# An antibody Fv against the LtfC/p132/Gp6 beta-sandwich domain

A phenylalanine sits at the centre of this site, on a strand that runs from charged residues into hydrophobic ones. It belongs to our target, an LtfC/p132/Gp6 beta-sandwich domain-containing protein. Every structure and binding outcome here is computed, and none comes from measurement.

Target: MIEPGRYDITIYQGGTFKLDLQYKDSSSNPVNMTGYVVTAKLFSRKGDTLLATFTNTFTAQSDGKFQLSLTPAQTSAITEQGQYDVLIQEPGGDRFFLLQGNAFLDIGLSSQ

Starting Fv: VH: EVQLQQSGAELVKAGASVKLSCPASGLSYSYSINHWVKQRPEQGLEWIGRIEMFFGETKFDPKFQGKATITADTSSNTAYLQLSSLTSEDTAVYYCARRDFHLSVYWGQGTTLTVSS VL: DIQMTQSSSSFSVSLGDRVTITCKATEDISSWLAWYQQKPGSAPRLLISGASTLQTGVPSRFSGSGSGKDYTLSITSLQTEDVATYYCQQHYKLPWTFGGGTKLEIK

Here is the predicted structure of the unmutated complex.
Amino acid sequence: MIEPGRYDITIYQGGTFKLDLQYKDSSSNPVNMTGYVVTAKLFSRKGDTLLATFTNTFTAQSDGKFQLSLTPAQTSAITEQGQYDVLIQEPGGDRFFLLQGNAFLDIGLSSQ
Amino acid sequence: EVQLQQSGAELVKAGASVKLSCPASGLSYSYSINHWVKQRPEQGLEWIGRIEMFFGETKFDPKFQGKATITADTSSNTAYLQLSSLTSEDTAVYYCARRDFHLSVYWGQGTTLTVSS
Amino acid sequence: DIQMTQSSSSFSVSLGDRVTITCKATEDISSWLAWYQQKPGSAPRLLISGASTLQTGVPSRFSGSGSGKDYTLSITSLQTEDVATYYCQQHYKLPWTFGGGTKLEIK
Repeated sequence: MIEPGRYDITIYQGGTFKLDLQYKDSSSNPVNMTGYVVTAKLFSRKGDTLLATFTNTFTAQSDGKFQLSLTPAQTSAITEQGQYDVLIQEPGGDRFFLLQGNAFLDIGLSSQ
Repeated sequence: EVQLQQSGAELVKAGASVKLSCPASGLSYSYSINHWVKQRPEQGLEWIGRIEMFFGETKFDPKFQGKATITADTSSNTAYLQLSSLTSEDTAVYYCARRDFHLSVYWGQGTTLTVSS
Repeated sequence: DIQMTQSSSSFSVSLGDRVTITCKATEDISSWLAWYQQKPGSAPRLLISGASTLQTGVPSRFSGSGSGKDYTLSITSLQTEDVATYYCQQHYKLPWTFGGGTKLEIK
């Protein structure tokens, strides 16, 4: 069965979150992402409440490399764990889910 | 293994409609995009349109607006092409092609449609 | 819409030849180009995607190159099973568009 990649993430509340990714084709060659739109969102475990929207930054776009991030302000506002996905849209408008997974929340030991 | 087993050949009267099917196995319906392609001997390959299996959204070549309808049945992992108001110009082989997020393309064997007067 | 032009509709070739088929787009397609082989009575077979990425199971005598608007399919040491019609296709934007095809025929 061909499906999106599965990768669980951990968000440390109050800290910066960054995830570096590379999109590859079936022959493991990097995909030129010129003209692509990347959308990544974090939802509650039930999938009914939007908790955050990741910021996408292309780090080497022609080489399929991009980074998803949340600021400390965004992670501070997250109070429950959930799930996320990464949706890519090609220049022609076709959309694929590239990645999905659980998003665990760690409040940290220094929160007093 | 990905397999697309298209429905069998059709002989249909001009003016009627026909619905062609493309059931798929070996990939999730939720993560693929089904394209339809027409081939007449003189014209080569013509893209008709596609449906995103997860979102249900369709796009068509303007030449096929009003002629073609593309639908999907998620329970059977099947895409459909309906052609209306058939004429002799619709006589062709119709292929389905399924794309995944790794940019692979899987082709069905084609369905021959013959439109009679 | 992006139009795709293949310069020759047919070639007469001999076994063992090196064959080059060219394809031109009306606008820059950023190497979003596929090459297909089709034999009579059969569906198109994807040979190359992304202008140069050889698909699994395709013999290494096939190669693709090009960028921008200009793309090339090469076949070294032509075999009998390579006699077919070859299409280029852009997959940069919808609608998908195909070249008119180039038929290889044995002399």

That phenylalanine is the target's Phe96. Numbering runs sequentially along each chain, without an antibody numbering scheme. Each variant is made from the baseline, the best design so far, and compared with it.

## The hydrophobic strand

Heavy-chain Phe101, in CDR-H3, lies against the target's Glu3, Pro4, Phe96 and Leu98, and its backbone hydrogen-bonds to Tyr23. Does Phe101 to Val raise predicted binding?

Result: It does, greatly, and this becomes the baseline. Valine gives up Glu3 and Pro4 but keeps the rest. A compact hydrophobic group probably fits here more easily than a ring.

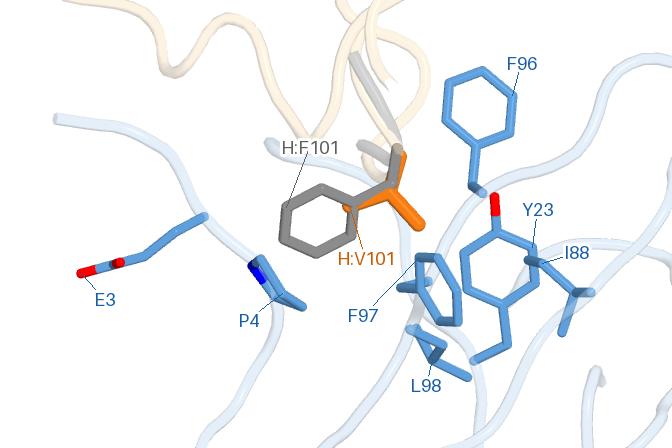
Heavy-chain Phe101 to Val near target Tyr23, Phe96 and Leu98, with the old side chain gray, the new one orange and the target blue. Each close-up shows one of several predicted models, with close polar atoms joined by dashes; the description keeps to bonds found in a majority of the models.

Heavy-chain Ile33 (CDR-H1) touches the target's Asp94 and Phe96, while Phe55 (CDR-H2) covers Leu87, Arg95 and Phe97. Is Ile33 to Pro with Phe55 to Trp deleterious?

Result: No, it is predicted to be neutral, so the baseline stays. Both replacements keep the same partners, which may explain the tolerance.

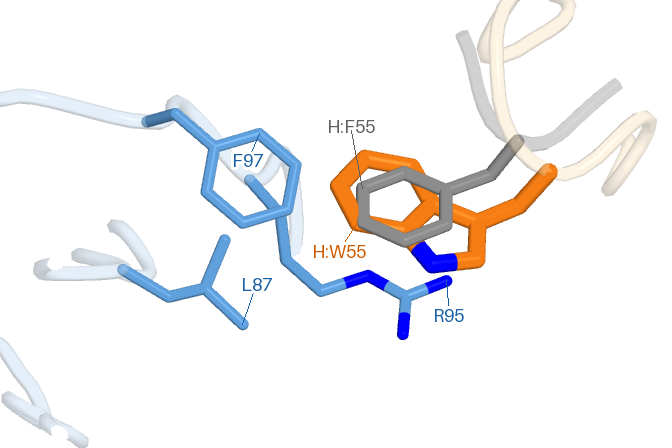
Heavy-chain Phe55 to Trp beside target Leu87, Arg95 and Phe97.

Now take heavy-chain Phe55 to Leu with light-chain Thr56 to Ile, a CDR-L2 position that grazes the target's Ser27. Should we consider this a downgrade?

Result: Yes, a predicted downgrade. Ile56 remains marginal, while Leu55 loses the target's Leu87. Leucine may also suit Arg95 less well than an aromatic face does, though neither mutation is isolated.

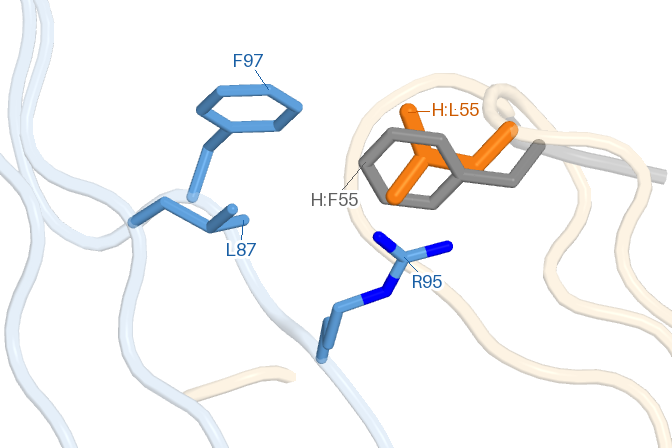
Heavy-chain Phe55 to Leu beside target Leu87, Arg95 and Phe97.

## The N-terminus and the Ser26 loop

Heavy-chain Ser28 (CDR-H1) touches the target's Met1 and pairs backbones with Ile2; light-chain Ser30 (CDR-L1) has no stable partner. How does binding shift with Ser28 to Lys and Ser30 to Asp?

Result: The prediction shifts downward. Lys28 only brushes the target's Glu3, and Asp30 its Thr34. The backbone pairing disappears and heavy-chain Tyr31 loses Phe97 and Gln100, suggesting a displaced CDR-H1.

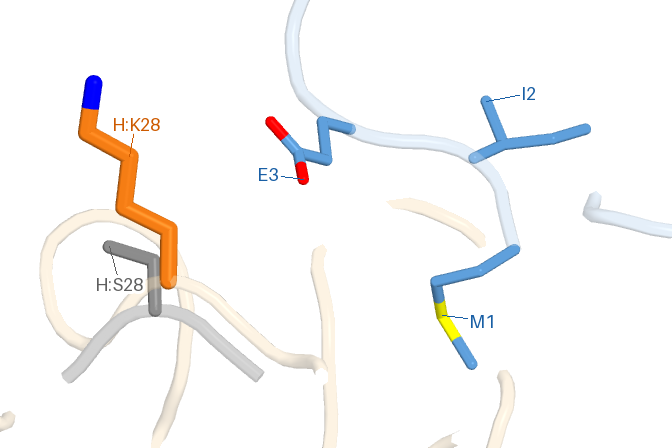
Heavy-chain Ser28 to Lys near target Met1, Ile2 and Glu3.

Heavy-chain Ser104 (CDR-H3) hydrogen-bonds to the target's Ser26. With Ser104 to Ile and heavy-chain Ser28 to Ala, does the Fv bind more tightly?

Result: No, far less tightly in the model. Ala28 keeps the backbone bond to Ile2 but loses Met1. Ile104 touches Ser26 without a hydroxyl to offer it, a plausible part of the cost.

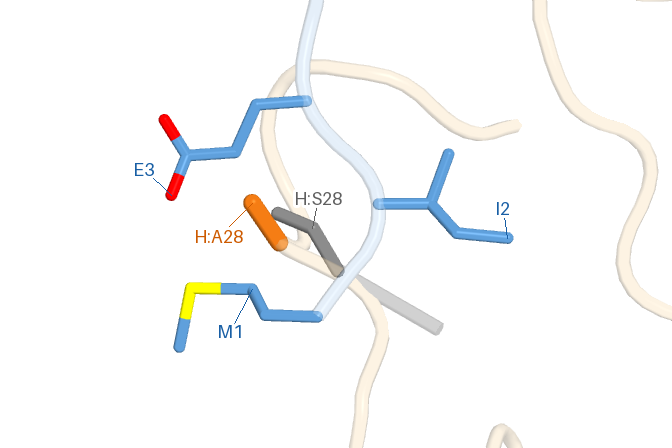
Heavy-chain Ser28 to Ala near target Met1, Ile2 and Glu3.

Heavy-chain Tyr31 (CDR-H1) contacts the target's Glu3, Pro4, Phe97 and Gln100, and Leu103 (CDR-H3) meets Asp25 and Val31. Does changing both to Gly raise predicted binding?

Result: It doesn't; it lowers it sharply, and the complex cannot be placed reliably. Two glycines may remove too much surface and loosen both loops.

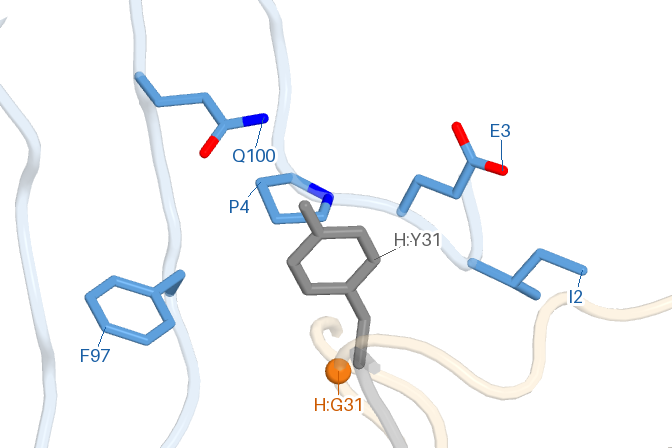
Heavy-chain Tyr31 to Gly with target Glu3, Pro4, Phe97 and Gln100.

## The acidic turn and its flanks

Heavy-chain Arg50 (CDR-H2) forms a salt bridge with the target's Asp94. Is Arg50 to Tyr deleterious?

Result: Yes, the prediction is deleterious. Tyr50 hydrogen-bonds to the target's Gly93 backbone, and heavy-chain His35 picks up Asp94. These bonds apparently cannot replace the charge pair.

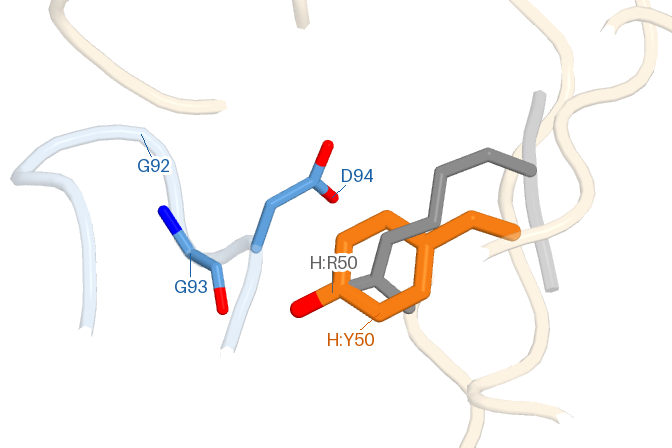
Heavy-chain Arg50 to Tyr near target Gly92, Gly93 and Asp94.

Consider heavy-chain Ser30 to Arg, Ile33 to Asn, Arg99 to Tyr and His102 to Leu together. Ser30 has no lasting contact, and Ile33 touches the target's Asp94 and Phe96. In CDR-H3, Arg99 bridges Glu90 and Asp94 beside Phe96, and His102 follows Lys24 to Ser26. Is this variant a downgrade?

Result: No, a predicted upgrade, and all four are carried forward. Tyr99 hydrogen-bonds to Glu90 and rests on Phe96, which seems to suit this mixed surface. Asn33 keeps Phe96, Leu102 keeps the backbone bond to Ser26, and Arg30 skims Phe97. No single mutation can claim the gain.

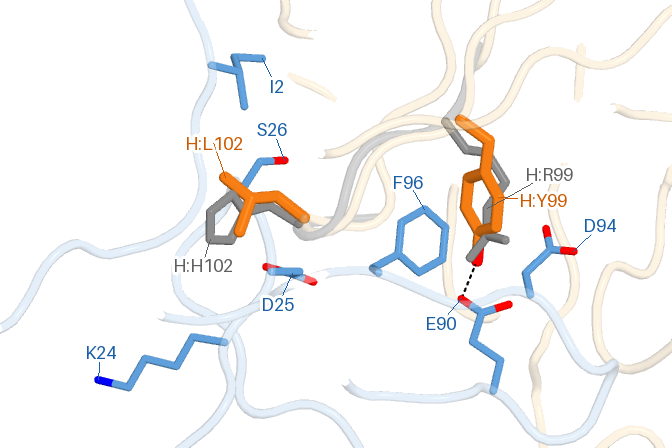
Heavy-chain His102 to Leu and Arg99 to Tyr with target Ser26, Glu90, Asp94 and Phe96.

Heavy-chain Tyr31 still spans the target's Glu3, Pro4, Phe97 and Gln100, and Leu103 still meets Asp25 and Val31. How does binding shift with Tyr31 to Ser and Leu103 to Arg?

Result: It shifts upward in the prediction, and both join the baseline. Ser31 hydrogen-bonds to the Phe97 backbone, and Arg103 keeps Val31. Unlike the glycines, both still offer a side chain. Serine may also make room for heavy-chain Arg30, which in this design reaches the target's Asp85 and Gln100.

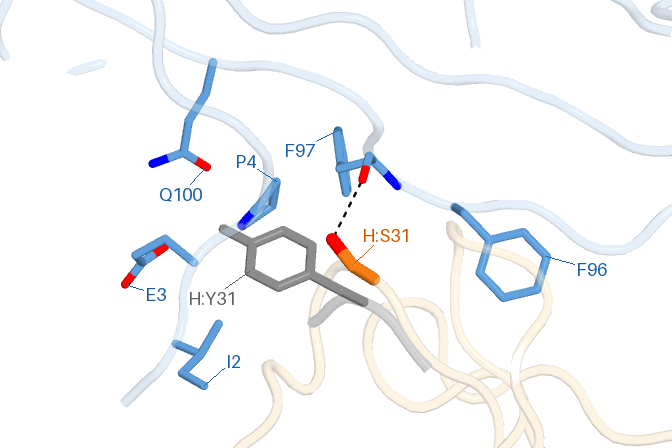
Heavy-chain Tyr31 to Ser near target Pro4, Phe97 and Gln100.

Heavy-chain Tyr99 engages the target's Glu90 and Phe96. Does Tyr99 to Asn bind more tightly?

Result: No, about as tightly in the model, so tyrosine stays. Asn99 keeps Phe96 and hydrogen-bonds to Asp94 instead, suggesting that either acid can serve.

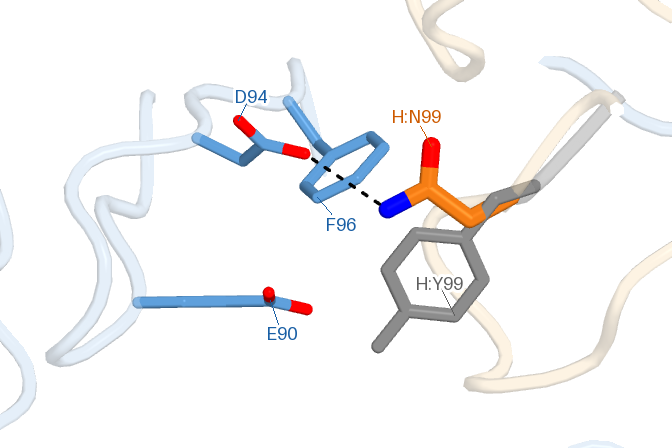
Heavy-chain Tyr99 to Asn among target Glu90, Asp94 and Phe96.

## The rim of the site

In the heavy chain, Leu27 grazes the target's Ile2, Tyr29 has no regular contact, and Arg103 touches Val31. Light-chain Tyr92 (CDR-L3) rests on Pro91. Does changing all three heavy-chain residues to Phe, with Tyr92 to Glu, raise predicted binding?

Result: It doesn't; it lowers it greatly. Phe29 gains the target's Gly5 and Gln100, and Phe103 adds Tyr23 and Asp25, but Phe27 has no partner and Glu92 leaves Pro91. Heavy-chain Ser28 loses its bond to Ile2, and Arg30 its bridge to Asp85. The new packing may come at the expense of better interactions.

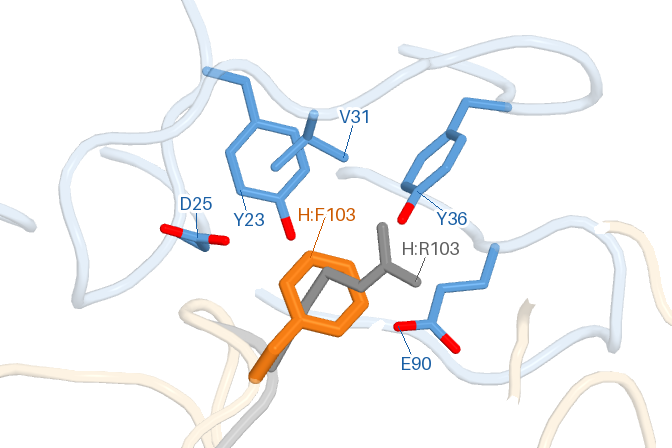
Heavy-chain Arg103 to Phe near target Tyr23, Asp25 and Val31.

Heavy-chain Glu52 (CDR-H2) forms a salt bridge and a hydrogen bond with the target's Arg95, Phe54 touches Phe97, and Arg103 touches Val31. Light-chain Gln55 brushes Ser26. Is the combination of Glu52 to Asp, Phe54 to Asp, Arg103 to Thr and Gln55 to Asn deleterious?

Result: Yes, severely so in the prediction, and no dependable binding arrangement emerges. Asp52 may fall short of Arg95, and Asp54 would put charge against a hydrophobic ring, but these are guesses.

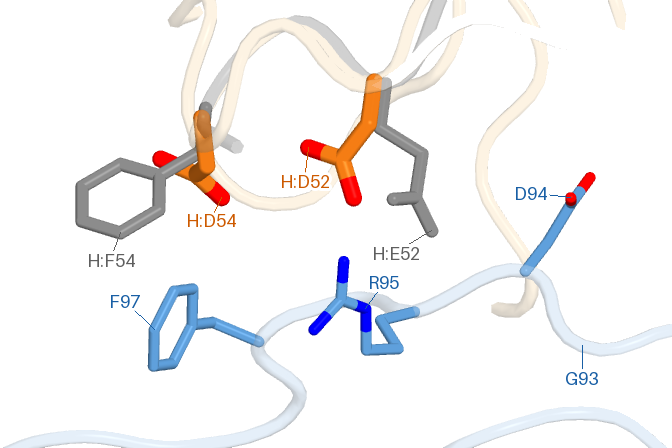
Heavy-chain Glu52 to Asp and Phe54 to Asp, overlaid on the baseline's pose near target Asp94, Arg95 and Phe97.

Heavy-chain Arg30 bridges to the target's Asp85, hydrogen-bonds to Gln100 and the Phe97 backbone, and touches Pro4. Light-chain Trp32 (CDR-L1) covers Tyr36, Glu90 and Pro91. Is Arg30 to Leu with Trp32 to Phe a downgrade?

Result: Yes, a large predicted downgrade. Phe32 keeps its partners, whereas Leu30 retains only Pro4, and heavy-chain Ser28 and Ser31 lose hydrogen bonds too. That points toward the arginine, without isolating it.

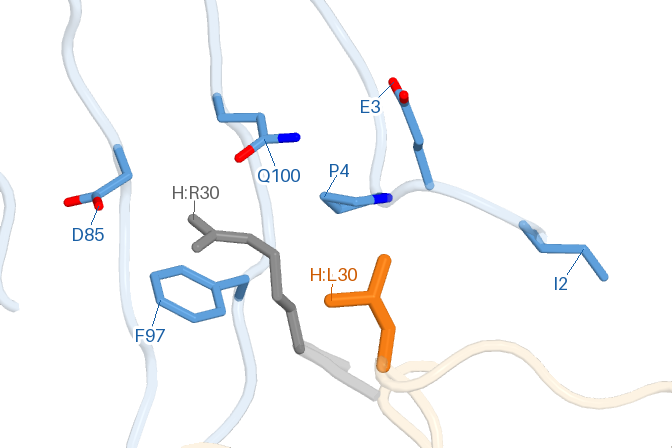
Heavy-chain Arg30 to Leu near target Pro4, Asp85, Phe97 and Gln100.

## The charges beside Phe96

Return to heavy-chain Tyr99, bonded to the target's Glu90 and lying on Phe96. How does binding shift with Tyr99 to Met?

Result: Predicted binding shifts steeply downward. Met99 keeps Phe96 but bonds to neither acid. Arginine, tyrosine and asparagine each engage Glu90 or Asp94, so this position probably needs a hydrogen-bond donor.

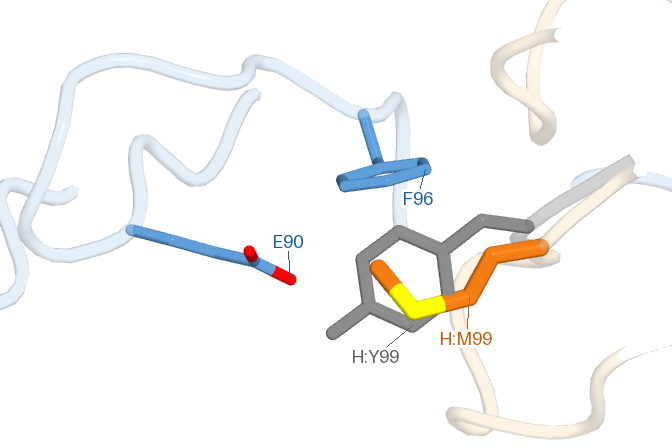
Heavy-chain Tyr99 to Met beside target Glu90 and Phe96.

Heavy-chain Phe55 still covers the target's Leu87, Arg95 and Phe97. Does Phe55 to Glu bind more tightly?

Result: No, about as tightly in the model, and the baseline stays. Glu55 trades that packing for a salt bridge with Arg95. A ring or an acid seems able to engage this arginine, while leucine offers neither.

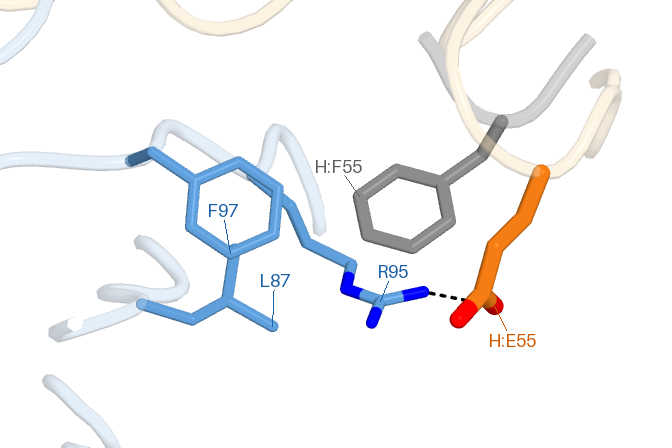
Heavy-chain Phe55 to Glu beside target Leu87, Arg95 and Phe97.

## What this target wants

The best design carries heavy-chain Ser30 to Arg, Tyr31 to Ser, Ile33 to Asn, Arg99 to Tyr, Phe101 to Val, His102 to Leu and Leu103 to Arg. It is predicted to bind far better than the start, with a confidently modelled interface.

Final Fv: VH: EVQLQQSGAELVKAGASVKLSCPASGLSYRSSNNHWVKQRPEQGLEWIGRIEMFFGETKFDPKFQGKATITADTSSNTAYLQLSSLTSEDTAVYYCARYDVLRSVYWGQGTTLTVSS VL: DIQMTQSSSSFSVSLGDRVTITCKATEDISSWLAWYQQKPGSAPRLLISGASTLQTGVPSRFSGSGSGKDYTLSITSLQTEDVATYYCQQHYKLPWTFGGGTKLEIK

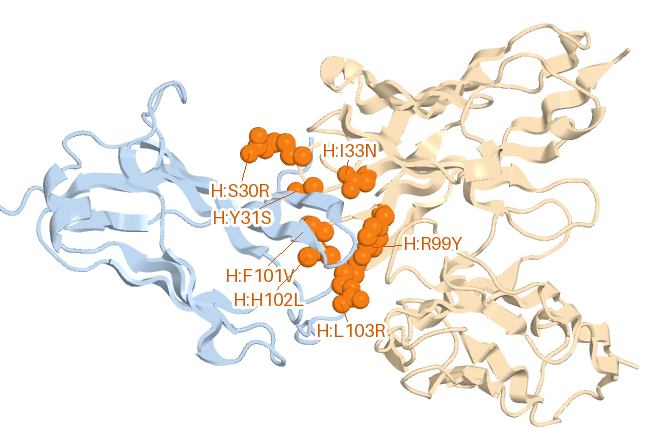
The final complex, target pale blue and binder pale orange, with side chains that differ from the start as orange spheres.

The predictions favor a compact hydrophobic residue at heavy-chain 101, against the target's Ile88, Phe96 and Leu98. Around it they favor polar partners on the heavy chain: a donor at 99 for Glu90 or Asp94, Arg50 for Asp94, and a ring or an acid at 55 for Arg95. With less certainty, they favor Arg30 for Asp85, a small polar residue at 31, and Ser104 for Ser26. Heavy-chain Glu52 and Phe54 and light-chain Trp32 and Tyr92 complete the modelled interface.

They disfavor purely greasy replacements for those polar partners, paired glycines at heavy-chain 31 and 103, and bulk that disturbs CDR-H1's backbone bonds to the target.